# Reading a Minibinder Interface on an MmcQ/YjbR Protein

Let us begin with the surface the binder covered. On the target, a bacterial MmcQ/YjbR family DNA-binding protein, it was a largely helical patch where tryptophans and other nonpolar side chains lay among many acidic ones. Every structure and outcome here came from prediction, and none from measurement.

The target sequence: MRTRKEVIEFCMSLKQVYEDYPFHDSNWTLMRHEMNKKTFAFIFERNGHIWVNIKCDPEWILVWRETYDSVVPAFHMNKKYWNSIILDGSVPDEDIKRMIGESYDLIQAGIRRQK

The starting minibinder, 94 residues long: MSEEPLFKELVRKMELYADKLLRKKPDISLEELAREVRKFAVRLARGYRLLVEGRSKTVREIYKDYPGLSDEEVDKIVEKAYKKVVEELKKRLQ

Structure prediction before any mutation:
């Protein structure tokens, strides 16, 4: 998975998703939940690669950064909760899909701690 | 059976982490490298225990092959993966 089109197609497969271009800069594609209008993936081109900003579980955010050189603190987002995935071929499709899928679920309903 | 996919994933992630440390510090000793990989393994165990208990429907579908593992079972699999990675690092660096 390397292109904007590939990421959009995967995001659309998660159901009740739309792509949005709220900025004058058309470089930014926002993948949003239809129900709450919230963005779970920001897709943009930077430095010759597609980047995807996603929200991460706090227990995994550093693990992803430690595992992959191409997973970094998010560009233009709160780095405490968000990572950027640089789609340079070094992150396997399974892990890209997992990070997007987790962001999709976190943004849709919020994850409550078990009592 | 359900433990084998987790074991393979843990070995892969620990190997990626070890390779990253070797690129950043090529003169790292085996002892220090193994110690750092063990610290990373502890973080992986915590993360996977929370993932198994997590409420993310999409993530649960990706990990449907890891059903119902206890914290003890996750920790045993992590320790097994760590030992395998350290043994492979010993062979590679010696």
């Amino acid at each position: 998975m390397r292109t904007r089109k590939e990421v959009i197609e995967f995001c659309m497969s998660l159901k009740q998703v739309y792509e949005d271009y709220p900025f004058h800069d058309s470089n930014w594609t926002l993948m949003r939940h239809e129900m709450n209008k919230k963005t779970f993936a920001f897709i943009f081109e930077r430095n010759g690669h597609i980047w995807v900003n996603i929200k991460c579980d706090p227990e995994w955010i550093l693990v992803w950064r430690e595992t992959y050189d191409s997973v970094v603190p998010a560009f233009h987002m709160n780095k405490k909760y968000w990572n950027s995935i640089i789609l340079d071929g070094s992150v396997p499709d399974e892990d890209i899909k997992r990070m997007i899928g987790e962001s999709y679920d976190l943004i849709q309903a919020g994850i409550r701690r078990q009592k | 059976m359900s433990e084998e996919p987790l074991f393979k994933e843990l070995v892969r992630k620990m190997e990626l982490y070890a390779d990253k440390l070797l690129r950043k510090k090529p003169d790292i000793s085996l002892e220090e490298l193994a110690r750092e990989v063990r610290k990373f393994a502890v973080r992986l165990a915590r993360g996977y225990r929370l993932l198994v208990e997590g409420r993310s429907k999409t993530v649960r579908e990706i990990y449907k092959d890891y059903p119902g593992l206890s914290d003890e079972e996750v920790d045993k699999i992590v320790e097994k993966a760590y030992k395998k990675v350290v043994e492979e690092l010993k062979k590679r660096l010696q």

The binder's first helix ran past target W64, T67 and D69, its second covered W60 and V63, and its third lay along R98 to D105. Each trial applied script-chosen mutations to the current lead, initially this starting design.

## The second helix and target W60

Trial 1 paired F40Y with Y48E, and predicted affinity decreased sharply. Binder F40 had rested against target V63 and E66, and binder Y48 against target W60. The variant could not be placed reliably, so we can only infer that a carboxylate suited the tryptophan poorly, or that the new hydroxyl at 40 interfered.

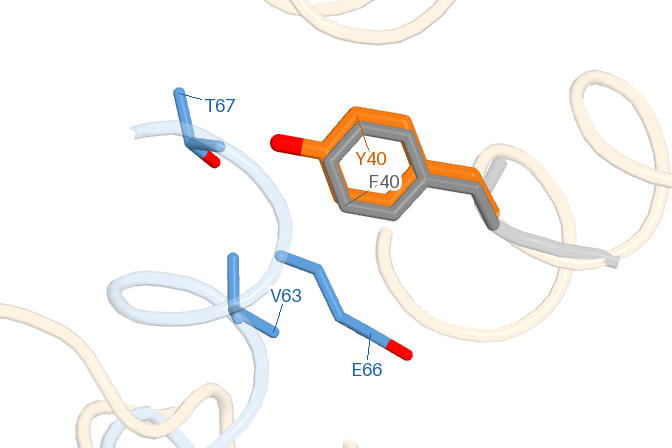
F40Y laid onto the earlier pose, with the old side chain gray, the new one orange, and target V63, E66 and T67 blue. Dashes in these pictures mark polar contacts in a single prediction; the description keeps to bonds found in a majority of the models.

Trial 2, G47K with Y48Q, ranked far worse. Both original residues had engaged target W60, the glycine through a backbone hydrogen bond. No trustworthy pose emerged, but lysine may have crowded a close approach while glutamine gave up aromatic packing.

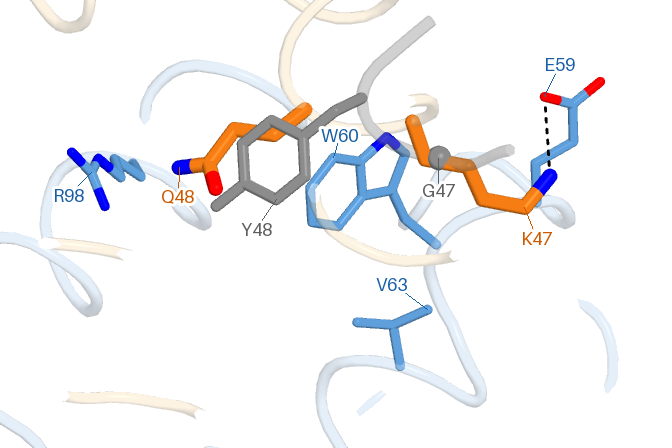
G47K and Y48Q beside target E59, W60, V63 and R98.

## The first helix and the target's W64 to D69 stretch

Trial 3 introduced K13Y and Y17F. Computed binding went up greatly, and this became the current lead. Binder K13 had formed a salt bridge with target D95 but sat near the like charge of R98. Tyrosine kept the packing against target W64 and T67, and both leaned on and hydrogen-bonded to D95. Binder F17 met target E66 as its predecessor had. Elsewhere, binder E9 paired with target R98, and binder L51 reached target W60. Relief of repulsion plausibly helped, though the mutations were not separated.

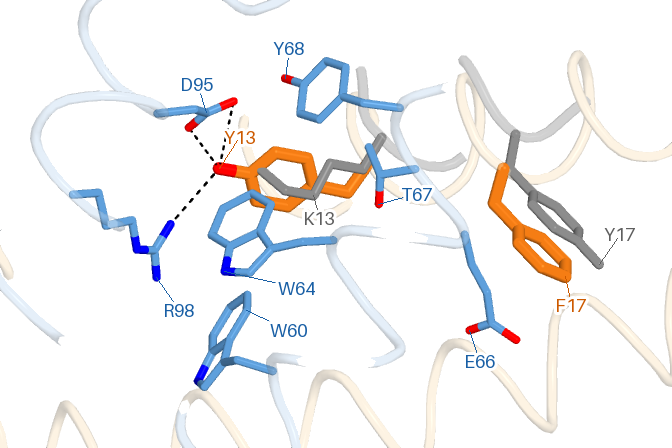
K13Y and Y17F with target W64, E66, T67, D95 and R98.

In trial 4, Y13M and Y66F were predicted to be tolerated, with little change, and the lead stayed. Methionine still lay against target W64 and T67 but lost the bond to D95, suggesting that packing mattered more. Binder Y66, in a loop, had only grazed target R98, and phenylalanine made no lasting contact.

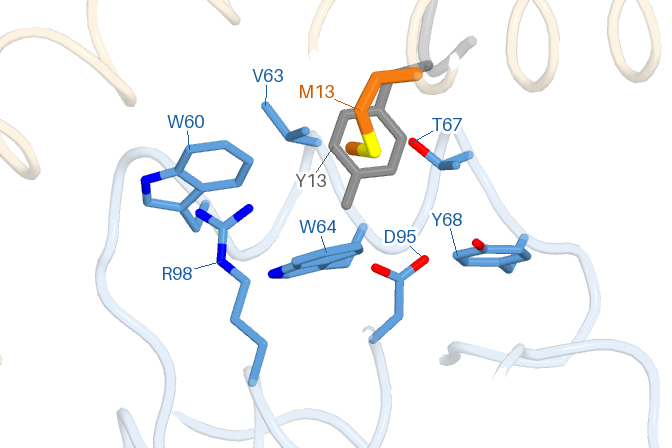
Y13M with target W64, T67 and D95.

Trial 5 combined K20H and I62W, and computed binding went down steeply. On the first helix, histidine traded lysine's salt bridge to target D69 for a hydrogen bond and lost the bond to the R65 backbone. On the third, isoleucine had touched target K97, whereas tryptophan also reached F10, R98 and G101. Either the lost charge or the added bulk could have been costly.

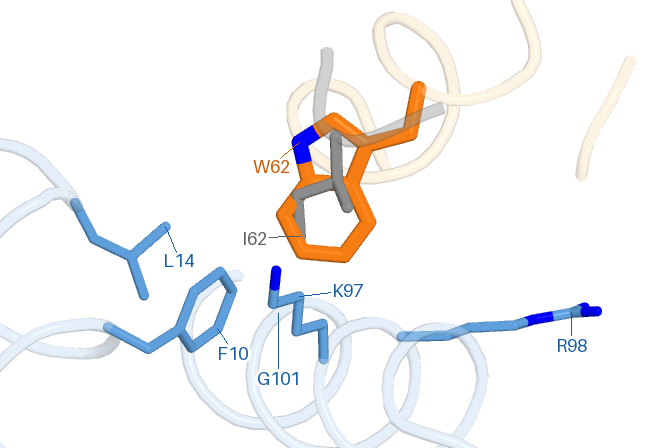
I62W among target F10, K97, R98 and G101.

## The nonpolar center and its charged borders

Trial 6, F40L plus L50F, was predicted to destabilize the complex severely. On the second helix, leucine at 40 held target V63 but let go of E66, while phenylalanine at 50 lost the contact with target E59. Thinner packing may have outweighed a new salt bridge between binder K24 and target D69.

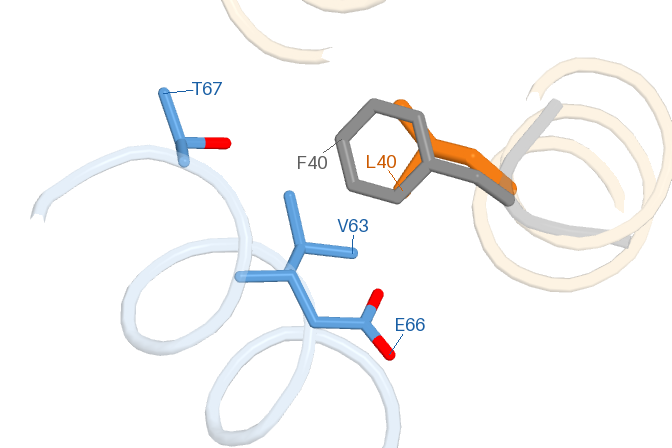
F40L beside target V63, E66 and T67.

With R23W and Y48H, trial 7 ranked far worse. Tryptophan gave up the first-helix arginine's salt bridge to target D69 and found no steady partner. Histidine only brushed target W60, where the lead's tyrosine had packed while hydrogen-bonding to target R98. Both losses may have contributed.

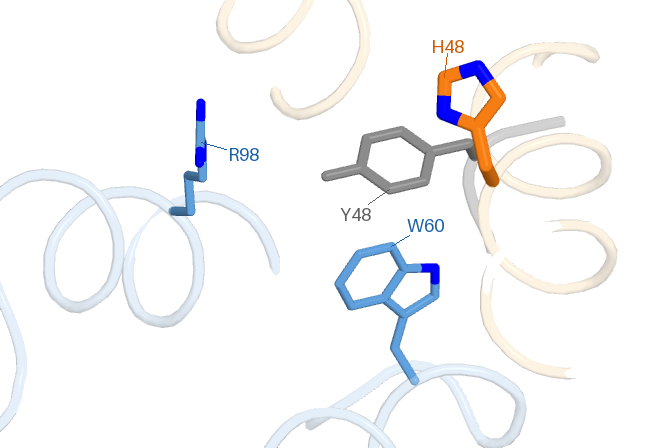
Y48H with target W60 and R98.

Trial 8 brought E9Q and R46K, and predicted affinity was essentially unchanged, so neither was kept. On the first helix, glutamine removed both a repulsion from target E94 and a salt bridge with R98, perhaps an even trade. On the second, lysine added a salt bridge to target E59 without evident net benefit.

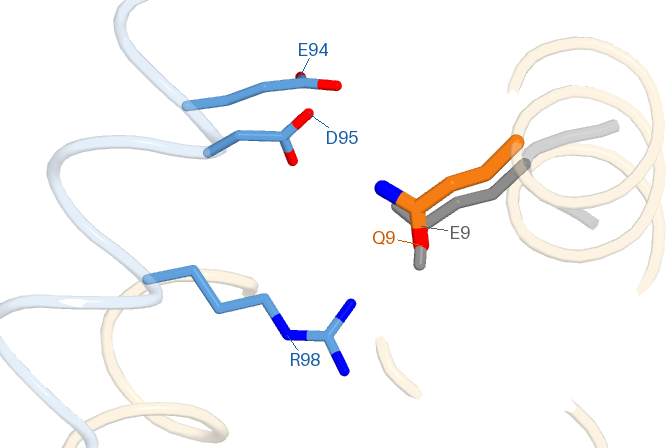
E9Q near target E94, D95 and R98.

## The first two helices, from target D95 to E59

Trial 9 made Y13E and F17L, a pair predicted to be highly damaging. The binder's rings had covered target W64, T67, D95 and E66, and without them its placement was uncertain. Glutamate beside target D95 would presumably be repelled, and leucine offered less surface than phenylalanine.

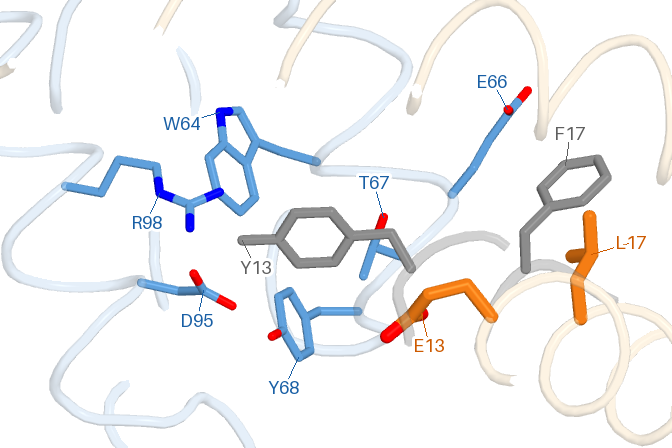
Y13E and F17L with target W64, E66, T67 and D95.

In trial 10, K20L and L44V sent computed binding far down. Leucine at 20 still touched target D69 but could neither pair with its charge nor bond to the target's R65 backbone. The shorter valine scarcely reached target W60 and V63, which binder L44 had covered. Binder R23 and Y48 lost their contacts too, suggesting wider loosening.

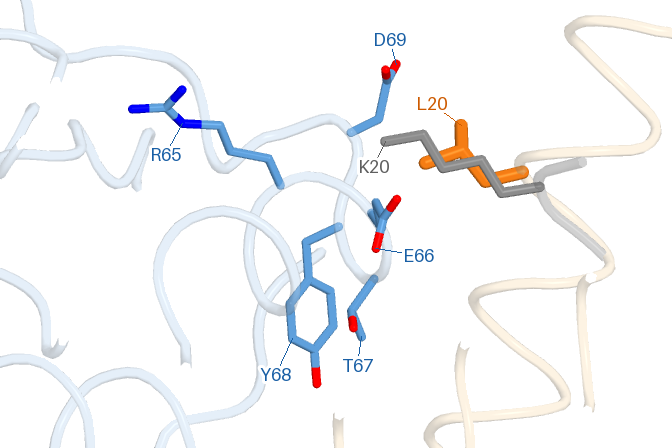
K20L alongside target R65, E66 and D69.

Trial 11, Y48V with L50E, ranked about the same and was not carried forward. Valine retained contact with target W60 without tyrosine's bond to R98, so nonpolar packing seemed the main job at 48. Glutamate at 50 exchanged packing against target E59 for a like-charge approach to D57, with no apparent net cost for the pair.

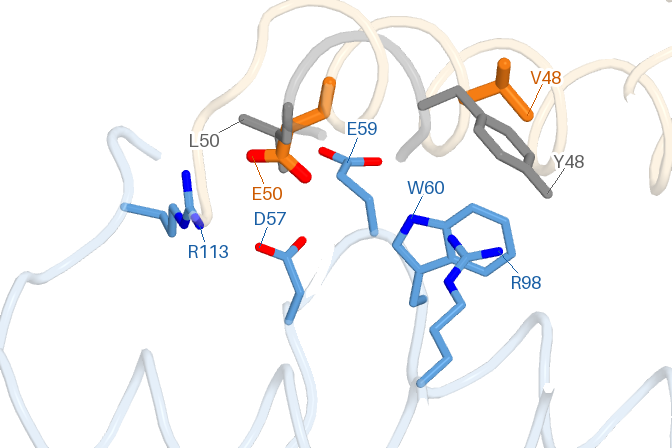
L50E and Y48V with target D57, E59, W60 and R98.

Trial 12 joined Y13E to F17H, and predicted affinity decreased greatly. No dependable pose showed what replaced the lead's packing on target W64, T67 and E66. The shared glutamate was a natural suspect here and in trial 9, but binder position 17 changed both times.

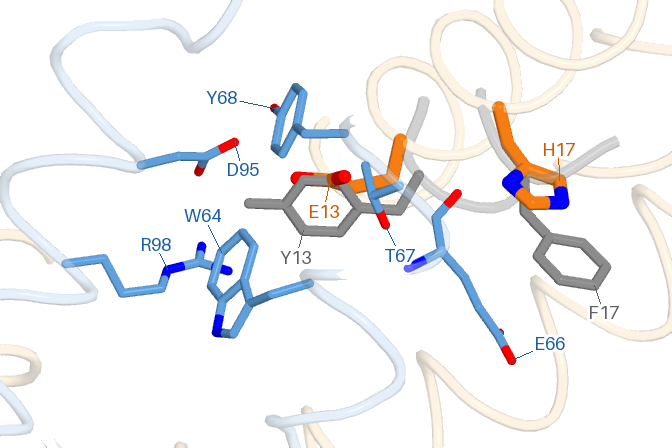
Y13E and F17H near target W64, E66, T67 and D95.

## The second helix and its neighbors

Trial 13 carried R49K and L50T, ranked better, and became the current lead. Neither arginine nor lysine at 49 held a steady target contact. Leucine at 50 had rested on target E59, whereas threonine only skimmed D57 and E59. A small polar residue might suit that acidic edge, but some packing was lost elsewhere, and the contacts did not explain the gain.

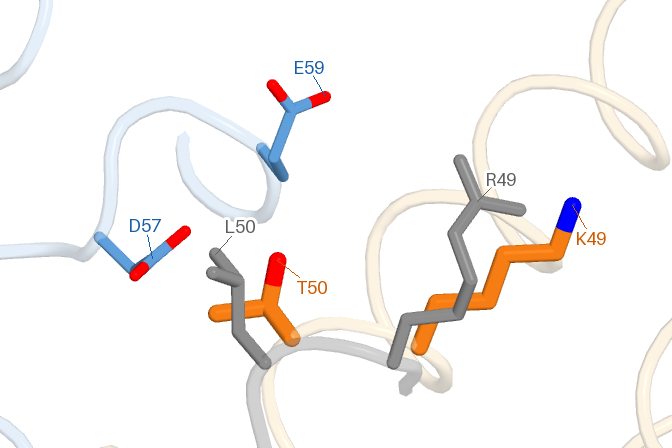
L50T and R49K with target D57 and E59.

Trial 14's mutations, Y13Q and F40K, were predicted to destabilize the complex greatly. Polar side chains replaced the binder rings that had lain on target W64 and T67 and on V63 and E66. Lost nonpolar packing was a likely cause, although the pose was too uncertain to tell.

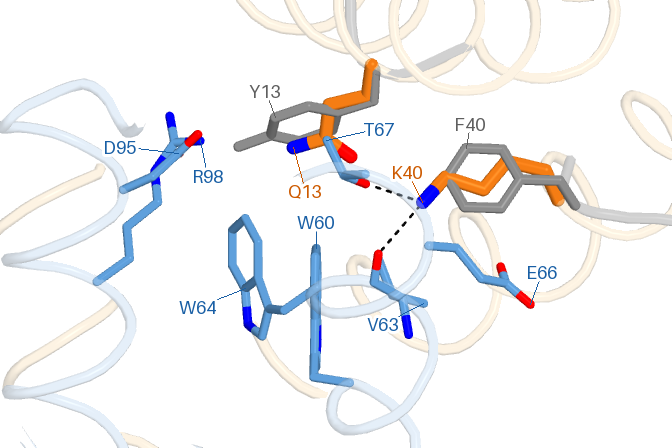
Y13Q and F40K among target V63, W64, E66 and T67.

For trial 15, G47N and R55K, computed binding went down markedly. Asparagine packed against and hydrogen-bonded to target W60, where glycine had used its backbone. In the binder's loop, the salt bridge from position 55 moved from target D57 to E102. These contacts gave no clear explanation, though any side chain at 47 may have been awkward.

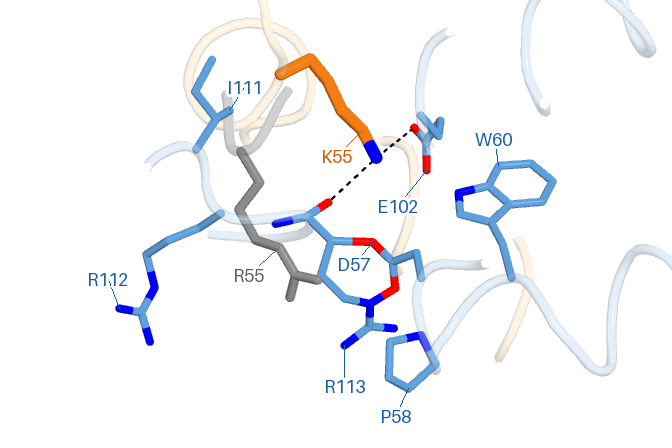
R55K with target D57, W60 and E102.

Trial 16 combined Y48K and V59I and ranked far worse. Binder Y48 had engaged target W60 and R98, and binder V59, on the third helix, had sat against target G101. With no reliable pose, repulsion between lysine and target R98, or crowding by isoleucine, remained conjecture.

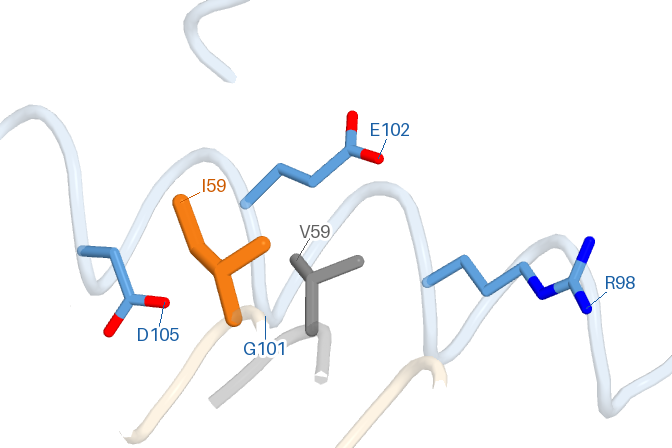
V59I beside target R98, G101, E102 and D105.

## The whole interface

The best design came from trial 13 and carried K13Y, Y17F, R49K and L50T. It ranked far better than the start, with a confidently predicted interface.

Its sequence: MSEEPLFKELVRYMELFADKLLRKKPDISLEELAREVRKFAVRLARGYKTLVEGRSKTVREIYKDYPGLSDEEVDKIVEKAYKKVVEELKKRLQ

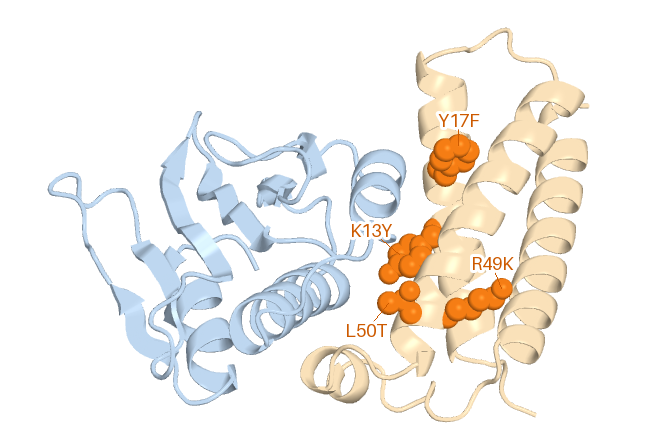
The final complex, with the target pale blue, the binder pale orange, and side chains differing from the start as orange spheres.

So what did this target want? Bearing in mind that mutations always came in pairs, the predictions favored a nonpolar center on the binder: tyrosine or methionine at 13 against target W64 and T67, phenylalanines at 17 and 40 by target E66, and leucine at 44, glycine at 47 and tyrosine or valine at 48 around target W60. At the borders, they favored keeping binder K20 and R23 positive opposite target D69, with threonine at 50 alongside lysine at 49. They argued against glutamate or glutamine at 13, charged or strongly polar residues at 48, smaller side chains at 40 and 44, and extra bulk at 47 or 62.